# Designing a Binder Against an Anti-Sigma Factor from *Paenibacillus sabuli*

Our target is an anti-sigma factor from *Paenibacillus sabuli*, and the sequence shown may be one domain of it.

Target: MDDQNAQLNAQVADLKQQLAISAPTDATGPLQVENVVSLDAGTADIVARGLATIVIDSAGTHLIIQAEQLPALQNEEAFQVWLLKDGQPASAGTFLTHDGTGALYHTIAAAESEYDTIAITLEPDAQGNEPRGPIVLSAPLTSA

Starting binder, our first parent sequence: SNLSEEEIKELIKEVIEFLKRELEYVKEIKEAKEKGEPKKVNFSKEELEKEIKILTENIKALEELLKQ

Predicted structure:
Amino acid sequence: MDDQNAQLNAQVADLKQQLAISAPTDATGPLQVENVVSLDAGTADIVARGLATIVIDSAGTHLIIQAEQLPALQNEEAFQVWLLKDGQPASAGTFLTHDGTGALYHTIAAAESEYDTIAITLEPDAQGNEPRGPIVLSAPLTSA
Amino acid sequence: SNLSEEEIKELIKEVIEFLKRELEYVKEIKEAKEKGEPKKVNFSKEELEKEIKILTENIKALEELLKQ
């Protein structure tokens, strides 16, 4: 199960890299602005990794999270995804894991654009309005 | 810089299958808890019901994206 998810995530990342290299297609096309961002572990003791995919259509902005090798959950723990803008966290939802894998889908309202960071924390429960636990995965969303 | 429509749809299909597996897992946890045989992961009934609802709604939303 974990191997299949890891294989799929690697295939998506590899395809994007191949497209960037082999097809210098001018993005003169229209409307879809996509970001694919690798989520990296916050410490050397965490082997988790993940992928955040951002898809835009006429209905809005869609955030898709895939993660693997996450720490095991116990009791009422959950992972929670945060979108940050200038250090202000907004919850994008929580998810549970199966065999160290997890996924989440979230819709971002058009008025909530311009987040600069995405982070996933391990929380004592799924009810929090602010980060309370350690960062497991994170990545910047803005290029600089 | 843009993903093709085909690549986006393939990614969405992968995520839908992933969420369906998670939905089945959460339902298994709930069923075990109702039988008095909870698993190591021991969420409250309210949390399990909320997660099932969220996963179901998210699967539906992703399936709608595939219709484009």
């Amino acid at each position: 199960m974990d191997d299949q998810n890891a294989q799929l995530n690697a295939q998506v990342a590899d395809l994007k890299q191949q497209l960037a290299i082999s097809a210098p297609t001018d993005a003169t096309g229209p409307l879809q602005v996509e970001n694919v961002v690798s989520l990296d572990a916050g410490t050397a003791d965490i082997v988790a990794r993940g992928l955040a995919t951002i898809v835009i259509d006429s209905a809005g902005t869609h955030l898709i999270i895939q993660a693997e090798q996450l720490p095991a959950l116990q009791n009422e723990e959950a992972f929670q995804v945060w979108l940050l803008k200038d250090g202000q966290p907004a919850s994008a939802g929580t998810f549970l894991t199966h065999d160290g894998t997890g996924a989440l889908y979230h819709t971002i309202a058009a008025a909530e654009s311009e987040y600069d960071t995405i982070a996933i924390t391990l929380e004592p429960d799924a009810q929090g309005n602010e980060p309370r636990g350690p960062i497991v995965l994170s990545a910047p969303l803005t290029s600089a | 810089s843009n993903l093709s429509e085909e690549e986006i749809k393939e990614l969405i299909k992968e995520v839908i299958e992933f969420l369906k597996r998670e939905l089945e897992y959460v339902k298994e946890i709930k069923e075990a808890k109702e039988k008095g045989e909870p698993k190591k992961v021991n969420f409250s009934k309210e949390e399990l019901e909320k997660e099932i609802k969220i996963l179901t709604e998210n699967i539906k939303a992703l399936e709608e994206l595939l219709k484009q």

Nothing you will hear was measured: every structure and every effect on binding is a computed prediction.

## The H98 edge and the Y105 patch

We begin on the binder's first helix with Y25→L. This change likely makes the binder, relative to the parent sequence, a much looser binder. In the parent, Y25 lies against the target's T97 and H98. With leucine there, the model no longer settles on a placement for the binder, so there are no new contacts to read. One plausible reason is the lost aromatic ring, which can stack on a histidine as leucine cannot. The parent sequence stands.

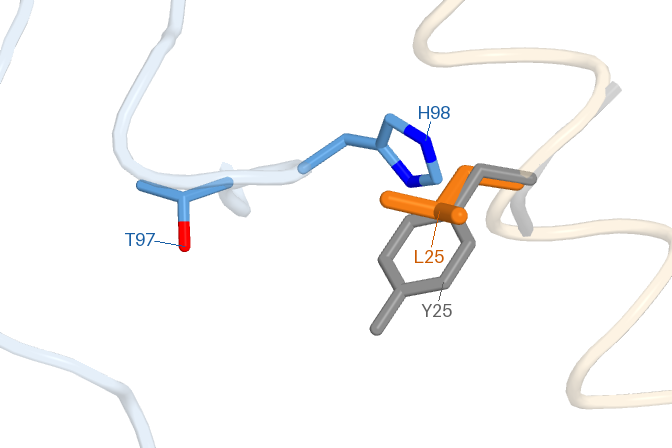
Y25→L laid onto the earlier design's pose, with the old side chain in gray, the new one in orange and the target's T97 and H98 in blue. These views use one predicted model apiece and draw its polar contacts as dashes; the discussion ignores those that don't recur across predictions.

The next design pairs L19→A on helix 1 with L62→F on helix 2. Engineered into the parent sequence, the two changes together are predicted to loosen binding to the target. The parent's L19 touches the target's A103, and its L62 covers the target's Y105. Again the model finds no placement it trusts. Alanine offers less greasy surface and phenylalanine needs more room, so either could be at fault, and this design cannot tell us which. We keep the parent.

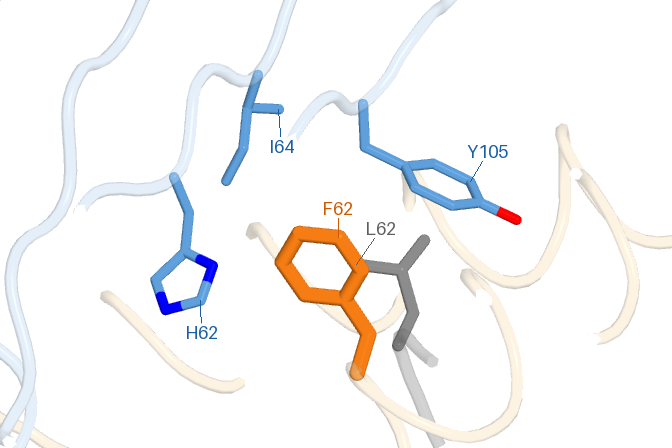
Close-up of L62→F, with the target's H62, I64 and Y105 drawn.

## Helix 2 and the loop, around T94, L96 and Q127

Now to helix 2, and E51→R. Per the model, this change probably boosts affinity for the target, and by a large margin. The parent's E51 sits near the target's T94, F95 and L96 without making much of any of them. R51 hydrogen-bonds to T94 and lies along L96. My inference is that the longer side chain reaches partners the glutamate could not. Elsewhere, the binder's E14 and E47 pick up hydrogen bonds to the target's Q66 and Q127. E51→R is carried forward, and this is our new parent sequence.

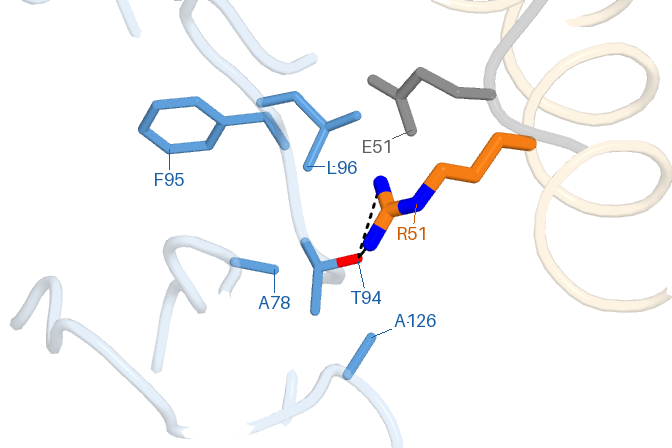
Close-up of E51→R, with the target's A78, T94, F95, L96 and A126 drawn.

Staying close by, we combine F43→M in the loop with E47→Q on helix 2. The pair likely makes the binder, relative to the parent sequence, a much looser binder. F43 packs against the target's E76 and L96; M43 keeps only L96. E47 hydrogen-bonds to the target's Q127; Q47 comes near but does not form that bond. The backbone hydrogen bond from the binder's K40 to the target's N75 goes too. Losing an aromatic ring and a charged group may both matter, but the two changes came together and we can't split the blame. The parent is unchanged.

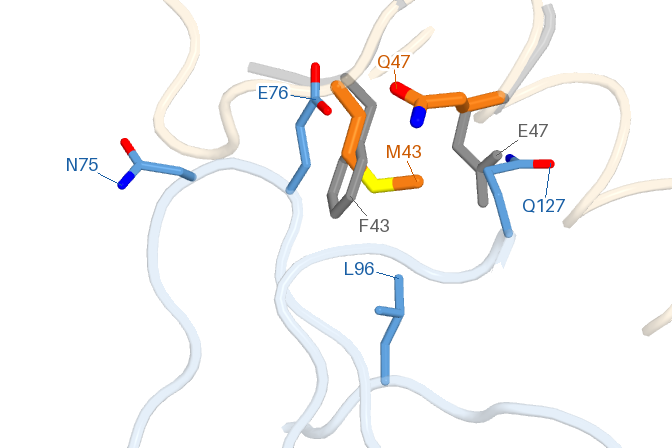
Close-up of F43→M and E47→Q, the old binder laid onto the new pose, with the target's N75, E76, L96 and Q127 drawn.

## The greasy strip from V33 to I64

Over to the start of the binder, with L3→F, joined by K40→L in the loop. Engineered into the parent sequence, these changes are predicted to loosen binding to the target. The contacts don't tell us why. F3 touches the target's V33 and V36 just as L3 did, and position 40 keeps its backbone hydrogen bond to the target's N75. I would leave this one unexplained. The parent stays.

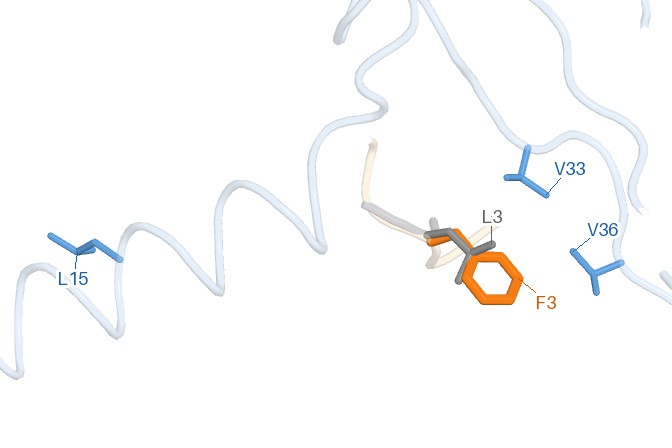
Close-up of L3→F, with the target's L15, V33 and V36 drawn.

Next, I12→W on helix 1 comes with L65→V on helix 2. Per the model, the pair probably lowers affinity for the target. W12 does gain contact, lying on the target's L31, V55 and I64, where I12 made little of its neighbors. But the shorter V65 loses the firm packing L65 had on the target's L31 and H62, and the binder's L3 and L11 each give up a contact as well. Perhaps the bulky tryptophan gains its own surface at its neighbors' expense. We go back to the parent.

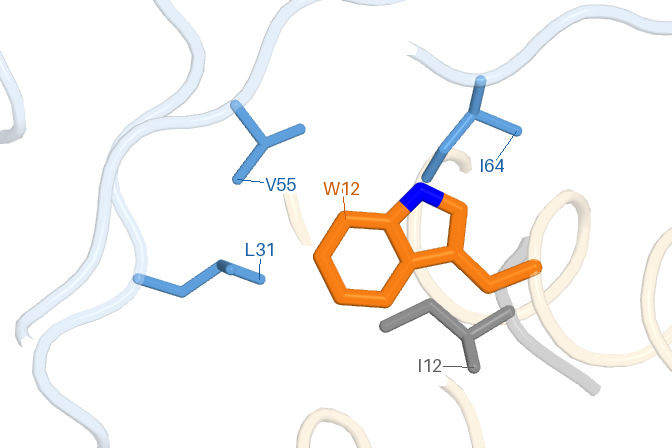
Close-up of I12→W, with the target's L31, V55 and I64 drawn.

One change alone now, I8→K on helix 1. It likely makes the binder, relative to the parent sequence, a much looser binder. I8 rests on the target's L31 and V33. K8 leaves them and forms a salt bridge with the target's E34. So a new charge pair appears, and the prediction still falls sharply. The likely reading is that a charged side chain is a poor substitute for a greasy one here. The parent holds.

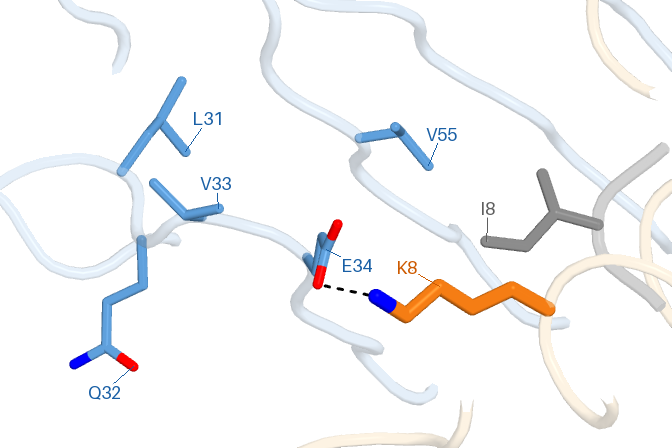
Close-up of I8→K, with the target's L31, Q32, V33, E34 and V55 drawn.

## The loop by N75 and the helix end by P30

K40 returns, this time by itself, as K40→F. Engineered into the parent sequence, this mutation is predicted to loosen binding to the target. The parent's K40 uses its backbone to hydrogen-bond with the target's N75. F40 loses that bond, and its ring finds no firm contact in exchange. A large aromatic side chain may simply disturb the loop at this point. The parent is kept.

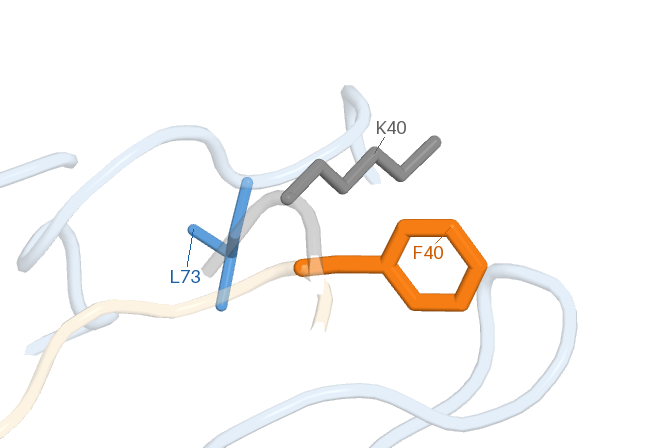
Close-up of K40→F, with the target's L73 drawn.

Near the start of helix 1 we try E5→R, a full reversal of charge. Per the model, it probably does not alter affinity for the target. Both side chains lie against the target's P30, and neither finds a charged partner there. Proline is uncharged, which may be why the sign of the charge hardly matters. A few contacts shift around the binder's L3 and I8, with no clear net effect. The parent sequence remains.

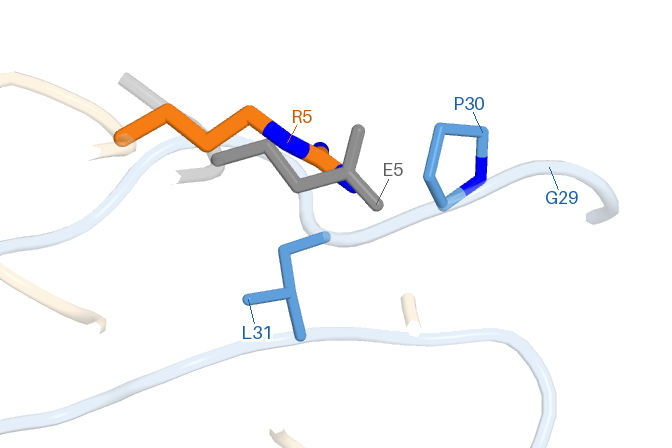
Close-up of E5→R, with the target's G29, P30 and L31 drawn.

## Along helix 1, from Q66 to L96

Two acids on helix 1 are shortened together: E14→D and E22→D. The pair likely makes the binder, relative to the parent sequence, neither tighter nor looser. E14 hydrogen-bonds to the target's Q66, and the shorter D14 does not. E22 packs on the target's F95 and L96 and hydrogen-bonds to the backbone of L96; D22 turns to the target's H98 instead, with a hydrogen bond and packing of its own. That exchange may be why the prediction holds level. The parent stays.

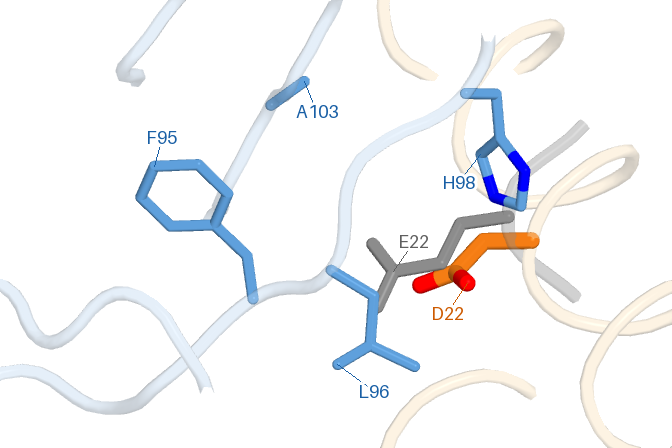
Close-up of E22→D, with the target's F95, L96, H98 and A103 drawn.

Then V26→A, late in helix 1, arrives with L65→I on helix 2. Engineered into the parent sequence, the two are predicted to loosen binding to the target. The direct contacts give little away. V26 was only near the target's L96, and A26 has no steady contact. I65 still covers the target's L31 and H62. Several helix 1 contacts rearrange, including the loss of L19's contact with the target's A103, but that is not a firm explanation. We hold on to the parent.

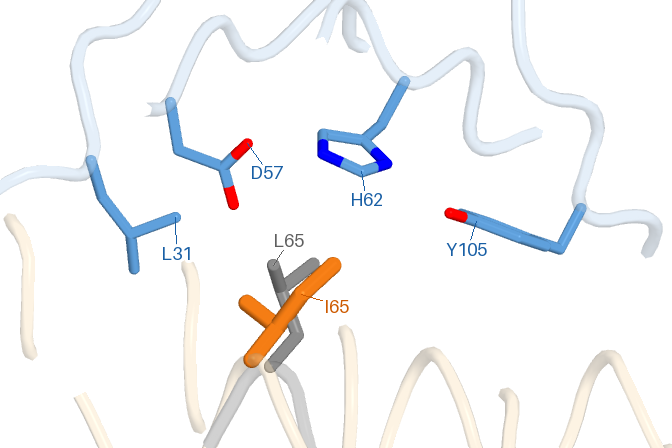
Close-up of L65→I, with the target's L31, D57, H62 and Y105 drawn.

Position 14 again, now as E14→L. Per the model, this change probably does not alter affinity for the target. The hydrogen bond to the target's Q66 disappears, since leucine has no polar group to offer. Meanwhile, the binder's R21 forms a salt bridge with the target's D99, and F18 touches T101. Those gains may offset the loss. The parent is not replaced.

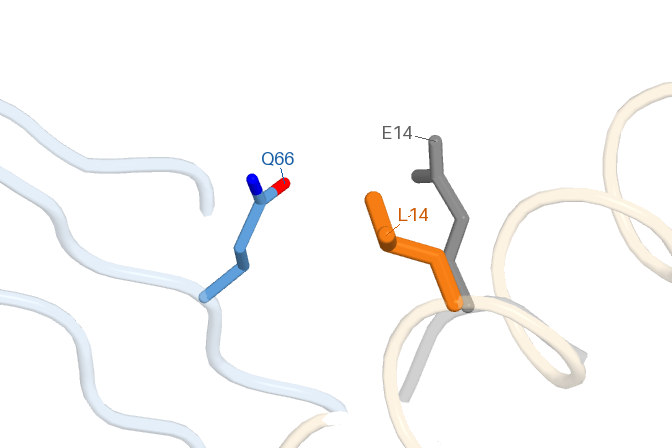
Close-up of E14→L, with the target's Q66 drawn.

## The loop at L73 and the small residues near A103

In the loop, we change V41→D. This likely makes the binder, relative to the parent sequence, a looser binder. V41 packs against the target's L73 and Q74, and D41 finds no steady contact at all. The neighboring backbone hydrogen bonds from the binder's K40 and N42 to the target's N75 are lost too. An acid is a poor match for a greasy leucine, which fits the result. The parent stays.

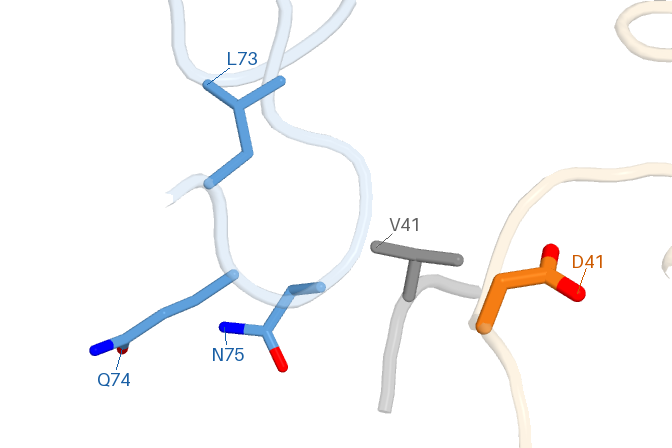
Close-up of V41→D, with the target's L73, Q74 and N75 drawn.

Here F18→T on helix 1 is joined by K40→E in the loop. Engineered into the parent sequence, the pair is predicted to tighten binding to the target. F18 lies on the target's Q66 and A103; T18 sits against T101, G102 and A103. E40 keeps the backbone hydrogen bond to N75, and the binder's R21 now pairs with the target's D99. A small side chain may suit this patch of small residues, but neither change has been isolated, so they share the credit. Both are carried forward in a new parent sequence.

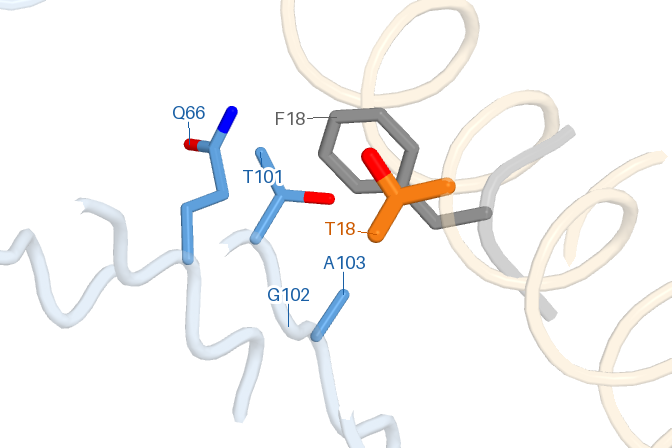
Close-up of F18→T, with the target's Q66, T101, G102 and A103 drawn.

## Back to I64 and Q66

On helix 1, L11→F. Per the model, it probably does not alter affinity for the target. L11 packs on the target's I64 and Q66; F11 spreads further, over L51, T53, I64, I65 and Q66. Yet the binder's V15 loses its contact with Q66, and L65 loses Y105. The larger ring's gains are perhaps cancelled by those losses. The parent is unchanged.

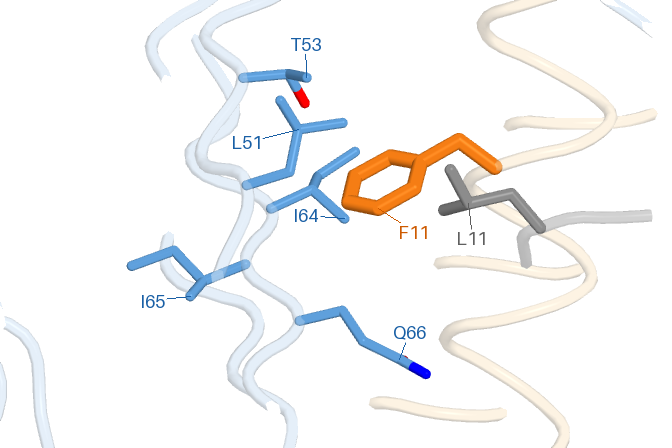
Close-up of L11→F, with the target's L51, T53, I64, I65 and Q66 drawn.

And position 14 once more, with E14→T. This change likely makes the binder, relative to the parent sequence, neither tighter nor looser. The shorter T14 gives up the hydrogen bond to the target's Q66, and the prediction doesn't move. That bond seems to contribute little. The parent remains as it was.

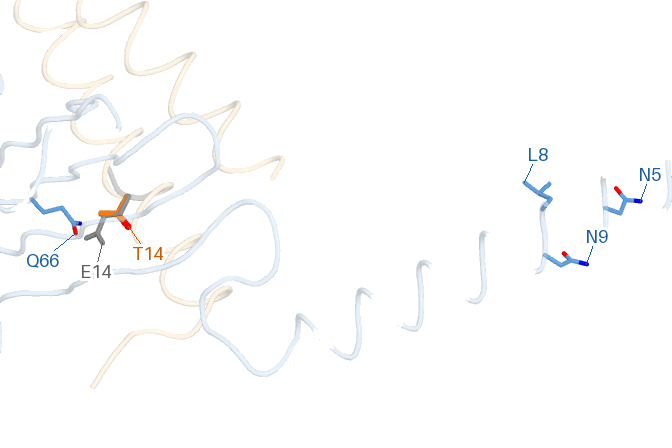
Close-up of E14→T, with the target's N5, L8, N9 and Q66 drawn.

That parent is the best design overall. It carries F18→T, K40→E and E51→R, and is predicted to bind far more tightly than the starting binder.

Final binder: SNLSEEEIKELIKEVIETLKRELEYVKEIKEAKEKGEPKEVNFSKEELEKRIKILTENIKALEELLKQ

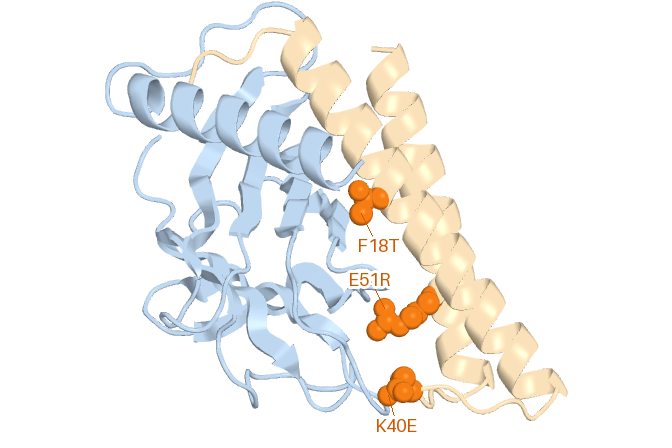
The whole final complex, with the target in pale blue, the binder in pale orange and the side chains that differ from the start as orange spheres.

## What this target wants from a binder

The predictions favor a greasy face on helix 1. I8 belongs against V33, and a lysine there is strongly disfavored even with a salt bridge to E34. Position 11 accepts leucine or phenylalanine. At position 25, by H98, the predictions clearly prefer tyrosine to leucine.

On helix 2, arginine at position 51 has the clearest support: tested alone, it brings a large predicted gain beside T94 and L96. L62 and L65 cover the area around Y105 and H62. Changes at both appear only in weaker designs, but always with a partner, so keeping leucine is the cautious choice.

In the loop, position 41 wants a greasy side chain for L73, not an acid. Position 40 should keep its backbone hydrogen bond to N75 and avoid phenylalanine; glutamate is acceptable alongside threonine at 18. F43 and E47 are best left alone, though we don't know which of them matters more.

Beside T101, G102 and A103, a small threonine at position 18 looks favorable, with the doubt that it was never tested alone. Positions 5 and 14 are forgiving, so they are the places to change for other reasons. And a new contact is no guarantee: tryptophan at 12 and lysine at 8 both gained one, in designs predicted to bind less well.